How does a binder grip a surface that is both greasy and charged? This site on a single-stranded DNA-binding protein from Actinomycetota mixes small and branched nonpolar side chains, which favor close packing, with arginines, which need water or polar partners. The binder is a nanobody, with binding loops CDR1, CDR2 and CDR3.

Target sequence: MATQGKVDGDAKLANEVRLIGRISQEPESRELPSGDTIWTFRVVVPRAPAAVRPHQSVDALECVVWSGRLKRFVRTWHAGDVVEVSGQLRRRFYRAGGAAVSRVEVEVSSGRVIRRATSG

Starting nanobody: QVQLQESGGGLVQAGGSLRLSCAASGTIGFIYWMGWYRQAPGKERELVAGILYGGTTYYADSVKSRFTISRDNAKNTVYLQMNSLKPEDTAVYYCAAADFDNFGDLYWGQGTQVTVSS

A model of the two together, with the target as the first chain:
Amino acid sequence: MATQGKVDGDAKLANEVRLIGRISQEPESRELPSGDTIWTFRVVVPRAPAAVRPHQSVDALECVVWSGRLKRFVRTWHAGDVVEVSGQLRRRFYRAGGAAVSRVEVEVSSGRVIRRATSG
Amino acid sequence: QVQLQESGGGLVQAGGSLRLSCAASGTIGFIYWMGWYRQAPGKERELVAGILYGGTTYYADSVKSRFTISRDNAKNTVYLQMNSLKPEDTAVYYCAAADFDNFGDLYWGQGTQVTVSS
């Protein structure tokens, strides 16, 4: 069955996310059992008015930063900042209240502040 | 308190073109959506075209390929290029915007009349 034709280059693996939205709470650092430090934050992305459904006008999406370079930038970010982040979706498994649960998070590979929150 | 000012409406013959503009002013947070809606007599207001800050566009099927929306984020201004106009495009065209300070709601302009004669 190794016959004619190779799989051409049109079939690609893809896991790409780009978000533009507002940080809802101050980014937080967390120390893992391994001793590694990560940063977490949540980005609220409003739905286009054309795509709003009852009770679903926004998406609040969890973001995580592992990269040392990106941590340096993220620790200067604040609640209310409008940011652009790119990365990949990752499913994390853990236990909560004695039950096995999972969460989908955006593992950030790049990001920037588009607009700083008004100081207050 | 975002204020929207439309311009560019008017009377045009079928097959003609018009370009609408809408500039936002006042106390502006971050405008993540700008769009054009229209309302013909006896009909509900409908989305014509919209654009997100990041560039993603939305079009009503009836105007796809004939209308092009664009925005200048630095000027908080949205444009609607309307080509190959038809009499059924006759309506009041309203600019609308959403920003993070008025989350989930739209600010509306006063509207500009577009009339396409046969």

Every structure and outcome here comes from computer prediction, not laboratory measurement. Numbering is sequential along each chain, not an antibody scheme. Each round makes replacements in the reference, the best nanobody up to that point.

Q: Tyr32 in CDR1 rests on the target's Pro46. With leucine in place of Tyr32, is stronger binding predicted?

A: No, it appears far weaker. No reliable bound arrangement emerges. A flat ring may cover proline in a way that branched leucine cannot.

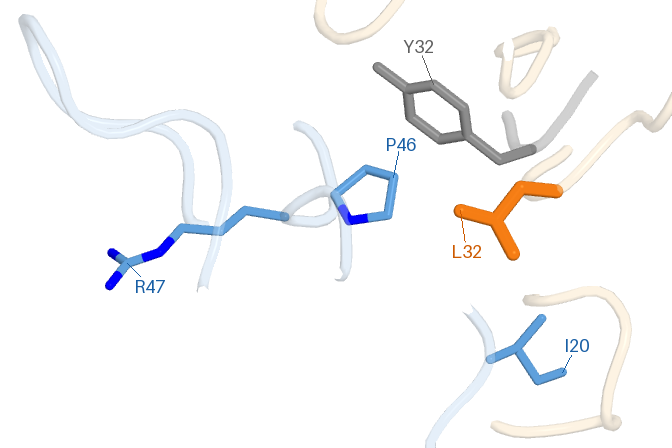
Leucine in place of Tyr32 near the target's Pro46, with the old side chain gray, the new one orange and target residues blue. Only one of the repeated predictions is pictured each time, with dashes for its possible hydrogen bonds; some don't hold up in repeat predictions, and the text doesn't count them.

Q: Leu52 in CDR2 touches the target's Ala48. Would lysine in place of Leu52 make the binder better?

A: Probably not; it looks much worse, and the complex is left uncertain. Alanine offers nothing to offset a charge, which may be costly beside an arginine-rich target.

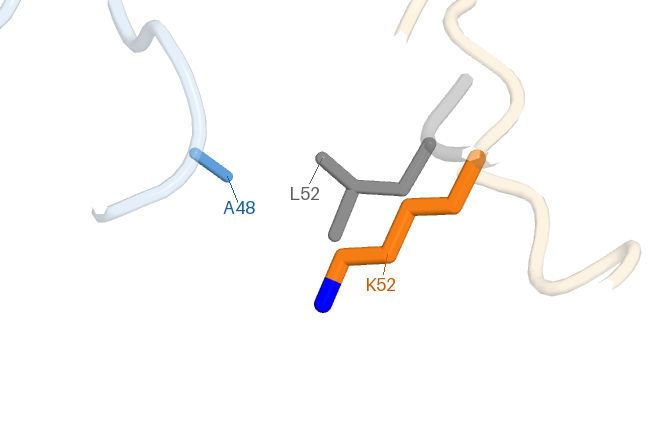
Lysine in place of Leu52, by the target's Ala48.

Q: Phe103 in CDR3 covers the target's Val44, Pro46 and Val58. Claim: tyrosine in place of Phe103, with lysine in place of Leu52 (beside the target's Ala48), improves the binder. Agree or disagree?

A: Disagree; predicted binding is far worse, with no dependable placement. The lysine does this alone, so little is learned about the tyrosine.

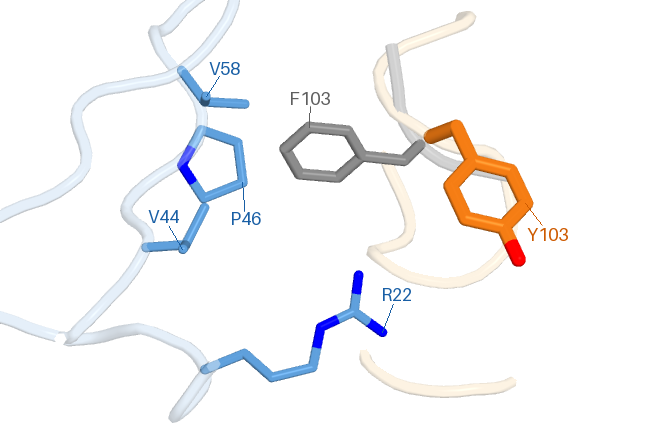
Tyrosine in place of Phe103, by the target's Val44, Pro46 and Val58.

Q: Tyr58 in CDR2 lies against the target's Ala48 and Ala50. Would lysine in place of Tyr58 be a step backward?

A: No, the prediction is more like standing still, and the reference stays. Lysine keeps contact with Ala50 only. This position may be exposed enough for the charge to remain in water.

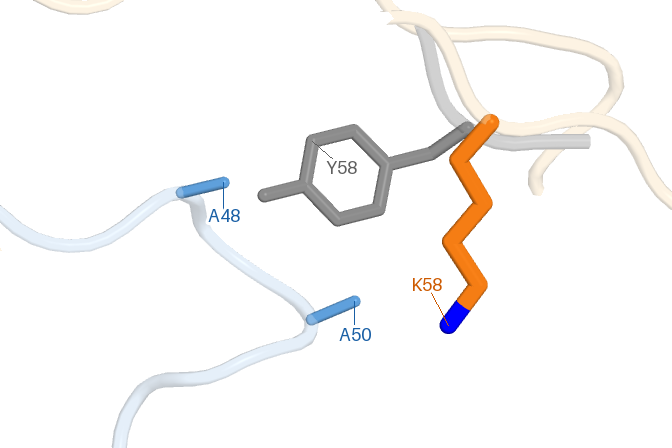
Lysine in place of Tyr58, by the target's Ala48 and Ala50.

Q: Does proline in place of Phe103, the ring over the target's Val44, Pro46 and Val58, make a weaker or stronger partner?

A: Stronger, the prediction suggests, and this becomes the reference. Proline keeps the Val58 contact, and its backbone hydrogen-bonds to the target's Ser57. Its constrained backbone may steady CDR3 enough to outweigh the lost coverage.

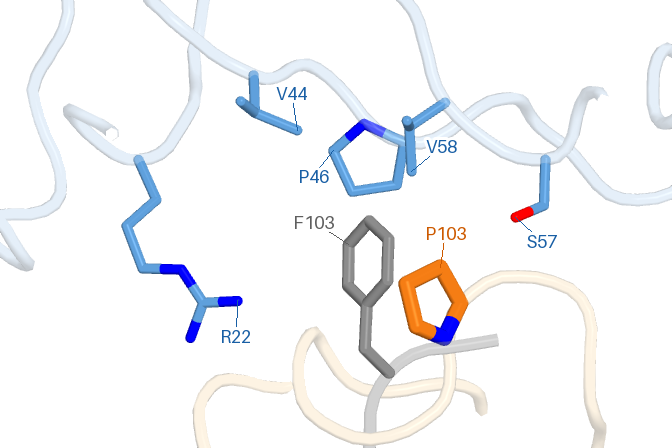
Proline in place of Phe103, by the target's Ser57 and Val58.

Q: Trp33 in CDR1 meets the target's Ala48 and Pro49, while Phe100 in CDR3 meets its Gly21, Arg22, Pro46 and Val82. Is phenylalanine in place of Trp33, with tyrosine in place of Phe100, a neutral change?

A: No, it is predicted to be detrimental. The smaller Phe33 loses Ala48. Tyr100 hydrogen-bonds to the backbone of the target's Ile20 but loses Val82. Lost nonpolar contact may outweigh the new bond, though either replacement could be responsible.

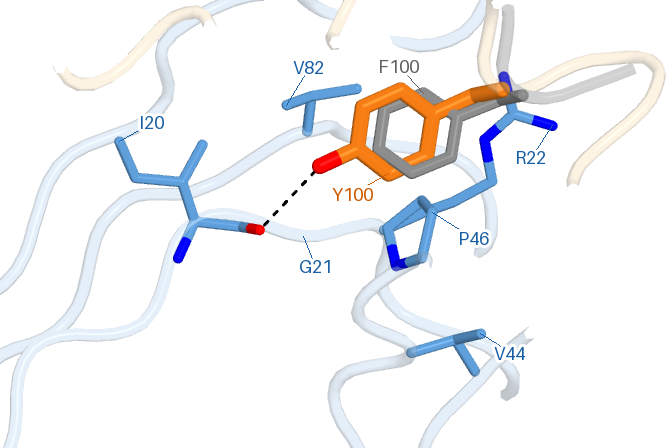
Tyrosine in place of Phe100, by the target's Ile20, Pro46 and Val82.

Q: The backbone of Gly54 in CDR2 hydrogen-bonds to the target's Arg18. Is alanine in place of Gly54 predicted to bind more strongly?

A: No, it appears to bind more weakly. The bond disappears, and alanine only grazes the target's Arg18 and Ile20. The bond may require a close approach or backbone bend that glycine allows.

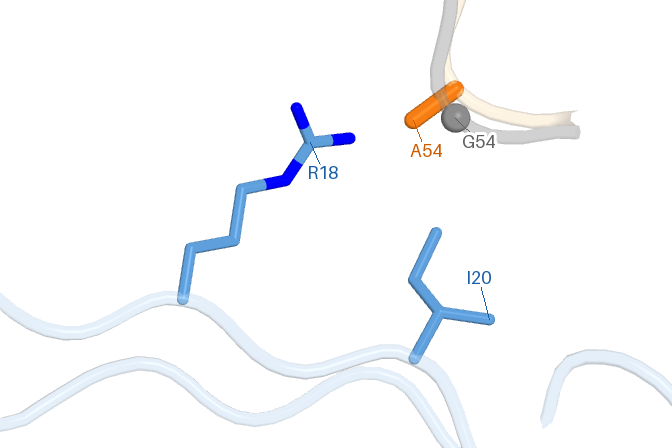
Alanine in place of Gly54, by the target's Arg18 and Ile20.

Q: Gly54 bonds to the target's Arg18, and Phe100 spans its Gly21, Arg22, Pro46 and Val82. Would tyrosine in place of Gly54, with glutamate in place of Phe100, make the binder better?

A: Probably not; it looks far worse, and no trustworthy complex is modelled. Both are suspect: tyrosine adds bulk where even alanine hurts, and glutamate brings charge to a mostly nonpolar patch, despite the nearby Arg22.

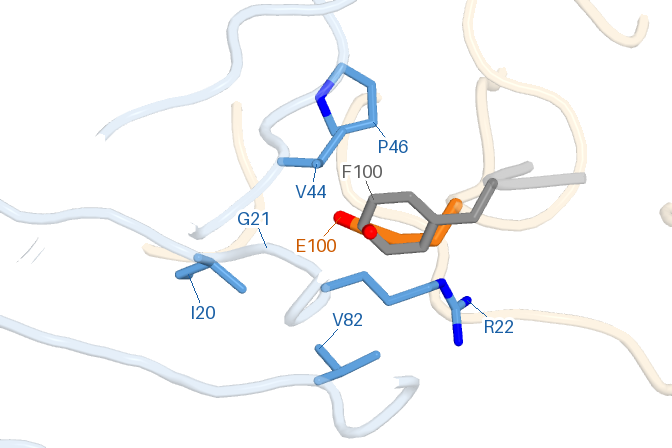
Glutamate in place of Phe100, by the target's Arg22, Pro46 and Val82.

Q: Claim: methionine in place of Phe100, over the target's Gly21, Arg22, Pro46 and Val82, beats the reference. Agree or disagree?

A: Agree, it is predicted to bind better, and it is carried forward. Its neighbors are unchanged, so the contacts alone don't explain the gain. A flexible nonpolar chain may follow this surface more closely than a rigid ring.

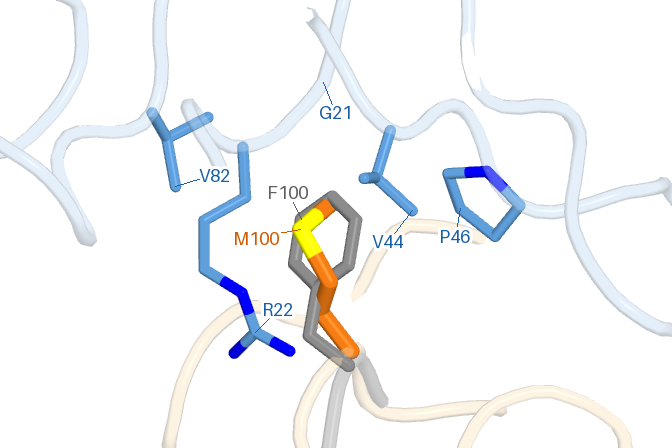
Methionine in place of Phe100, by the target's Gly21, Arg22, Pro46 and Val82.

Q: Tyr53 in CDR2 leans on the target's Ile20 and Ile114, and Met100 occupies the Gly21, Arg22, Pro46 and Val82 patch. Would tryptophan in place of both Tyr53 and Met100 be a step backward?

A: Yes, predicted binding worsens sharply. Trp53 keeps both isoleucines, but Trp100 loses Gly21 and Val82. The binder also loses Tyr58's contact with Ala48, Pro103's bond to Ser57 and Asp101's salt bridge to Arg22. The added bulk, at either position, may shift the whole interface.

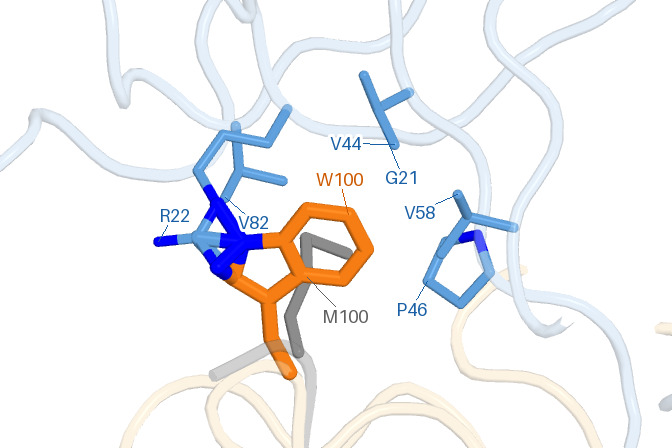
Tryptophan in place of Met100, by the target's Gly21, Arg22, Pro46 and Val82.

Q: Tyr32 sits on the target's Pro46, and Tyr58 now meets only its Ala48. Does phenylalanine in place of Tyr32, with methionine in place of Tyr58, make a weaker or stronger partner?

A: Stronger, by prediction, and both join the reference. Phe32 stays on Pro46, Met58 brushes the target's Ala50, and the binder's Phe30 gains contact with the target's Arg115. Position 32 seems to need a ring but not a hydroxyl, though neither replacement can be credited alone.

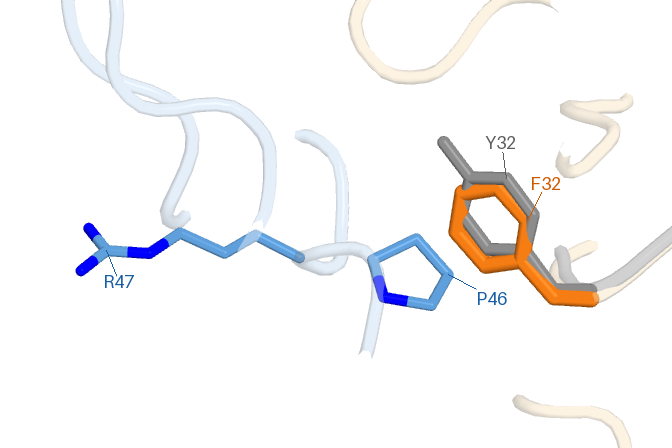
Phenylalanine in place of Tyr32, by the target's Pro46 and Arg47.

Q: The backbone of Gly29 in CDR1 bonds to the target's Arg115, and Tyr53 covers its Ile20 and Ile114. Is alanine in place of Gly29, with asparagine in place of Tyr53, neutral?

A: No, the predicted harm is large. Ala29 loses the bond and scarcely meets Arg115, while Asn53 only skims Ile20. Small, polar asparagine is probably a poor cover for isoleucines, but the two effects cannot be separated.

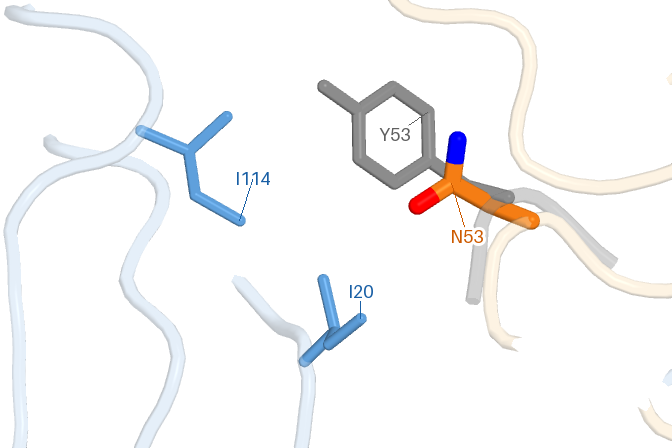
Asparagine in place of Tyr53, by the target's Ile20 and Ile114.

Q: Gly29 bonds to the target's Arg115, and Pro103 now just contacts its Val58. Is aspartate in place of Gly29, with tyrosine in place of Pro103, predicted to bind more strongly?

A: No, it appears comparable, and the reference stands. Asp29 keeps the backbone bond, so glycine is not required for it. It also forms a salt bridge to the target's Arg22, while the binder's Asp101 loses its own. Tyr103 covers the target's Val44, Pro46 and Val58. Gains and losses may cancel.

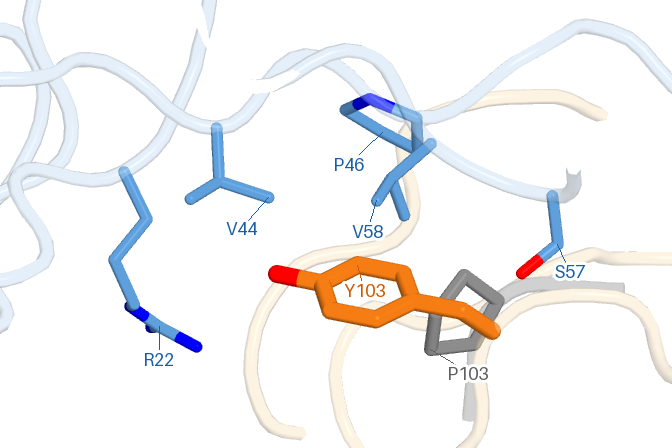
Tyrosine in place of Pro103, by the target's Val44, Pro46 and Val58.

Q: Starting from those same contacts with the target's Arg115 and Val58, would arginine in place of Gly29, with histidine in place of Pro103, make the binder better?

A: Probably not; it looks worse. Arg29 keeps the backbone bond but brings positive charge near the target's Arg22, and His103 finds no lasting contact. The binder's Leu52 regains Ala48, but Phe30 loses Ile114 and Arg115, and Asp101 loses its salt bridge. Repulsion and lost packing may both contribute.

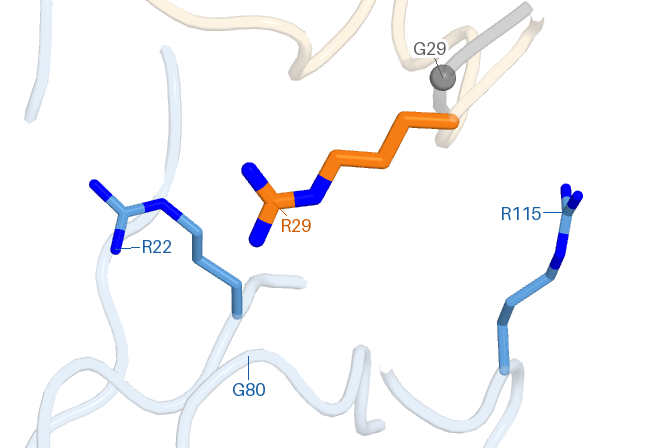
Arginine in place of Gly29, by the target's Arg22 and Arg115.

Q: Met100 contacts the target's Gly21, Arg22, Pro46 and Val82. Claim: phenylalanine in place of Met100 improves the current reference. Agree or disagree?

A: Disagree; it is predicted to bind worse. The restored ring now reaches only Arg22 and Pro46, supporting the idea that methionine fits this patch better.

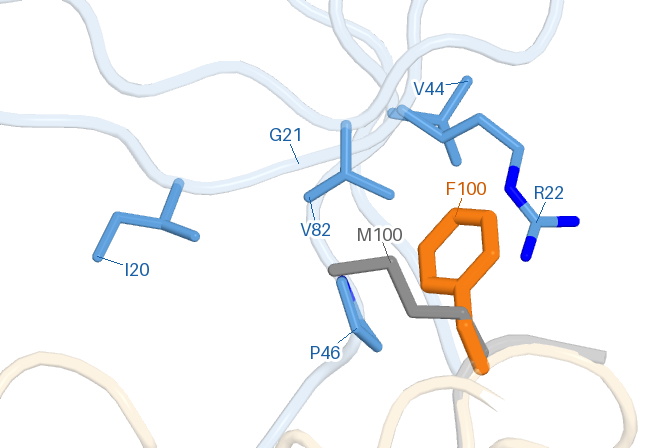
Phenylalanine in place of Met100, by the target's Gly21, Arg22, Pro46 and Val82.

Q: Phe30 in CDR1 nestles among the target's Ile20, Val82, Ile114 and Arg115, while Gly104 in CDR3 grazes its Val52 and Ser57. Would leucine in place of Phe30, with serine in place of Gly104, be a step backward?

A: Yes, modelled binding worsens. Leu30 makes only faint contact with Val82, Ile114 and Arg115, Ser104 skims Ser57, and the binder's Gly29 loses its bond to Arg115. Leucine may underfill this spot, although serine could share the blame.

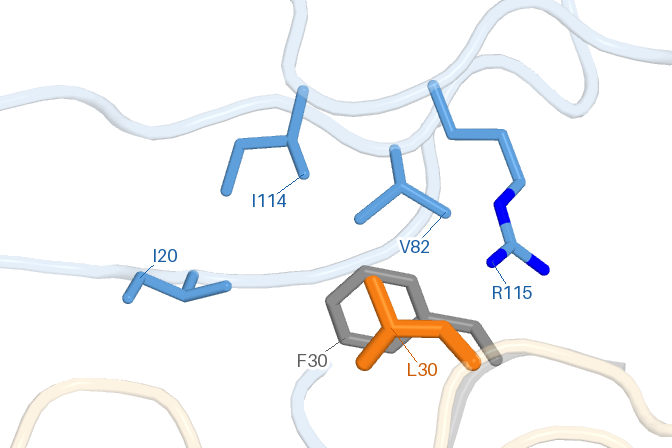
Leucine in place of Phe30, by the target's Ile20, Val82, Ile114 and Arg115.

The best design overall carries phenylalanine in place of Tyr32, methionine in place of Tyr58 and of Phe100, and proline in place of Phe103. It is predicted to bind far better than the starting nanobody, with a confidently modelled interface.

Final nanobody: QVQLQESGGGLVQAGGSLRLSCAASGTIGFIFWMGWYRQAPGKERELVAGILYGGTTMYADSVKSRFTISRDNAKNTVYLQMNSLKPEDTAVYYCAAADMDNPGDLYWGQGTQVTVSS

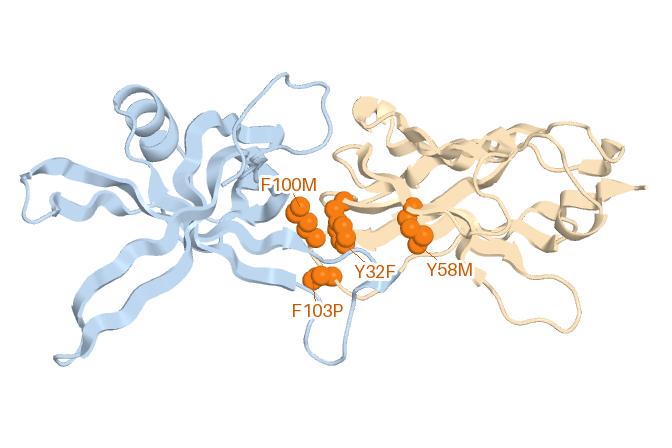
The final complex, with the target pale blue, the binder pale orange and side chains that differ from the start as orange spheres.

Q: What does this target want from a binder?

A: The predictions favor well-fitted nonpolar contact supported by polar anchors. Aromatic rings suit binder positions 30 and 53, over the target's Ile20 and Ile114, and positions 32 and 33, against its Pro46, Ala48 and Pro49. Flexible methionine is preferred at 100, across the target's Gly21, Arg22, Pro46 and Val82, and proline does well at 103, beside its Val58. Position 58 is tolerant.

The anchors are backbone hydrogen bonds from the binder's Gly29 and Gly54 to the target's Arg115 and Arg18, respectively, and a salt bridge from Asp101 to the target's Arg22. The predictions argue against leucine at 32, lysine at 52 and a side chain at 54. Less certainly, since these come with other replacements, they discourage positive charge at 29, smaller residues at 30, 33 or 53, and charge or extra bulk at 100.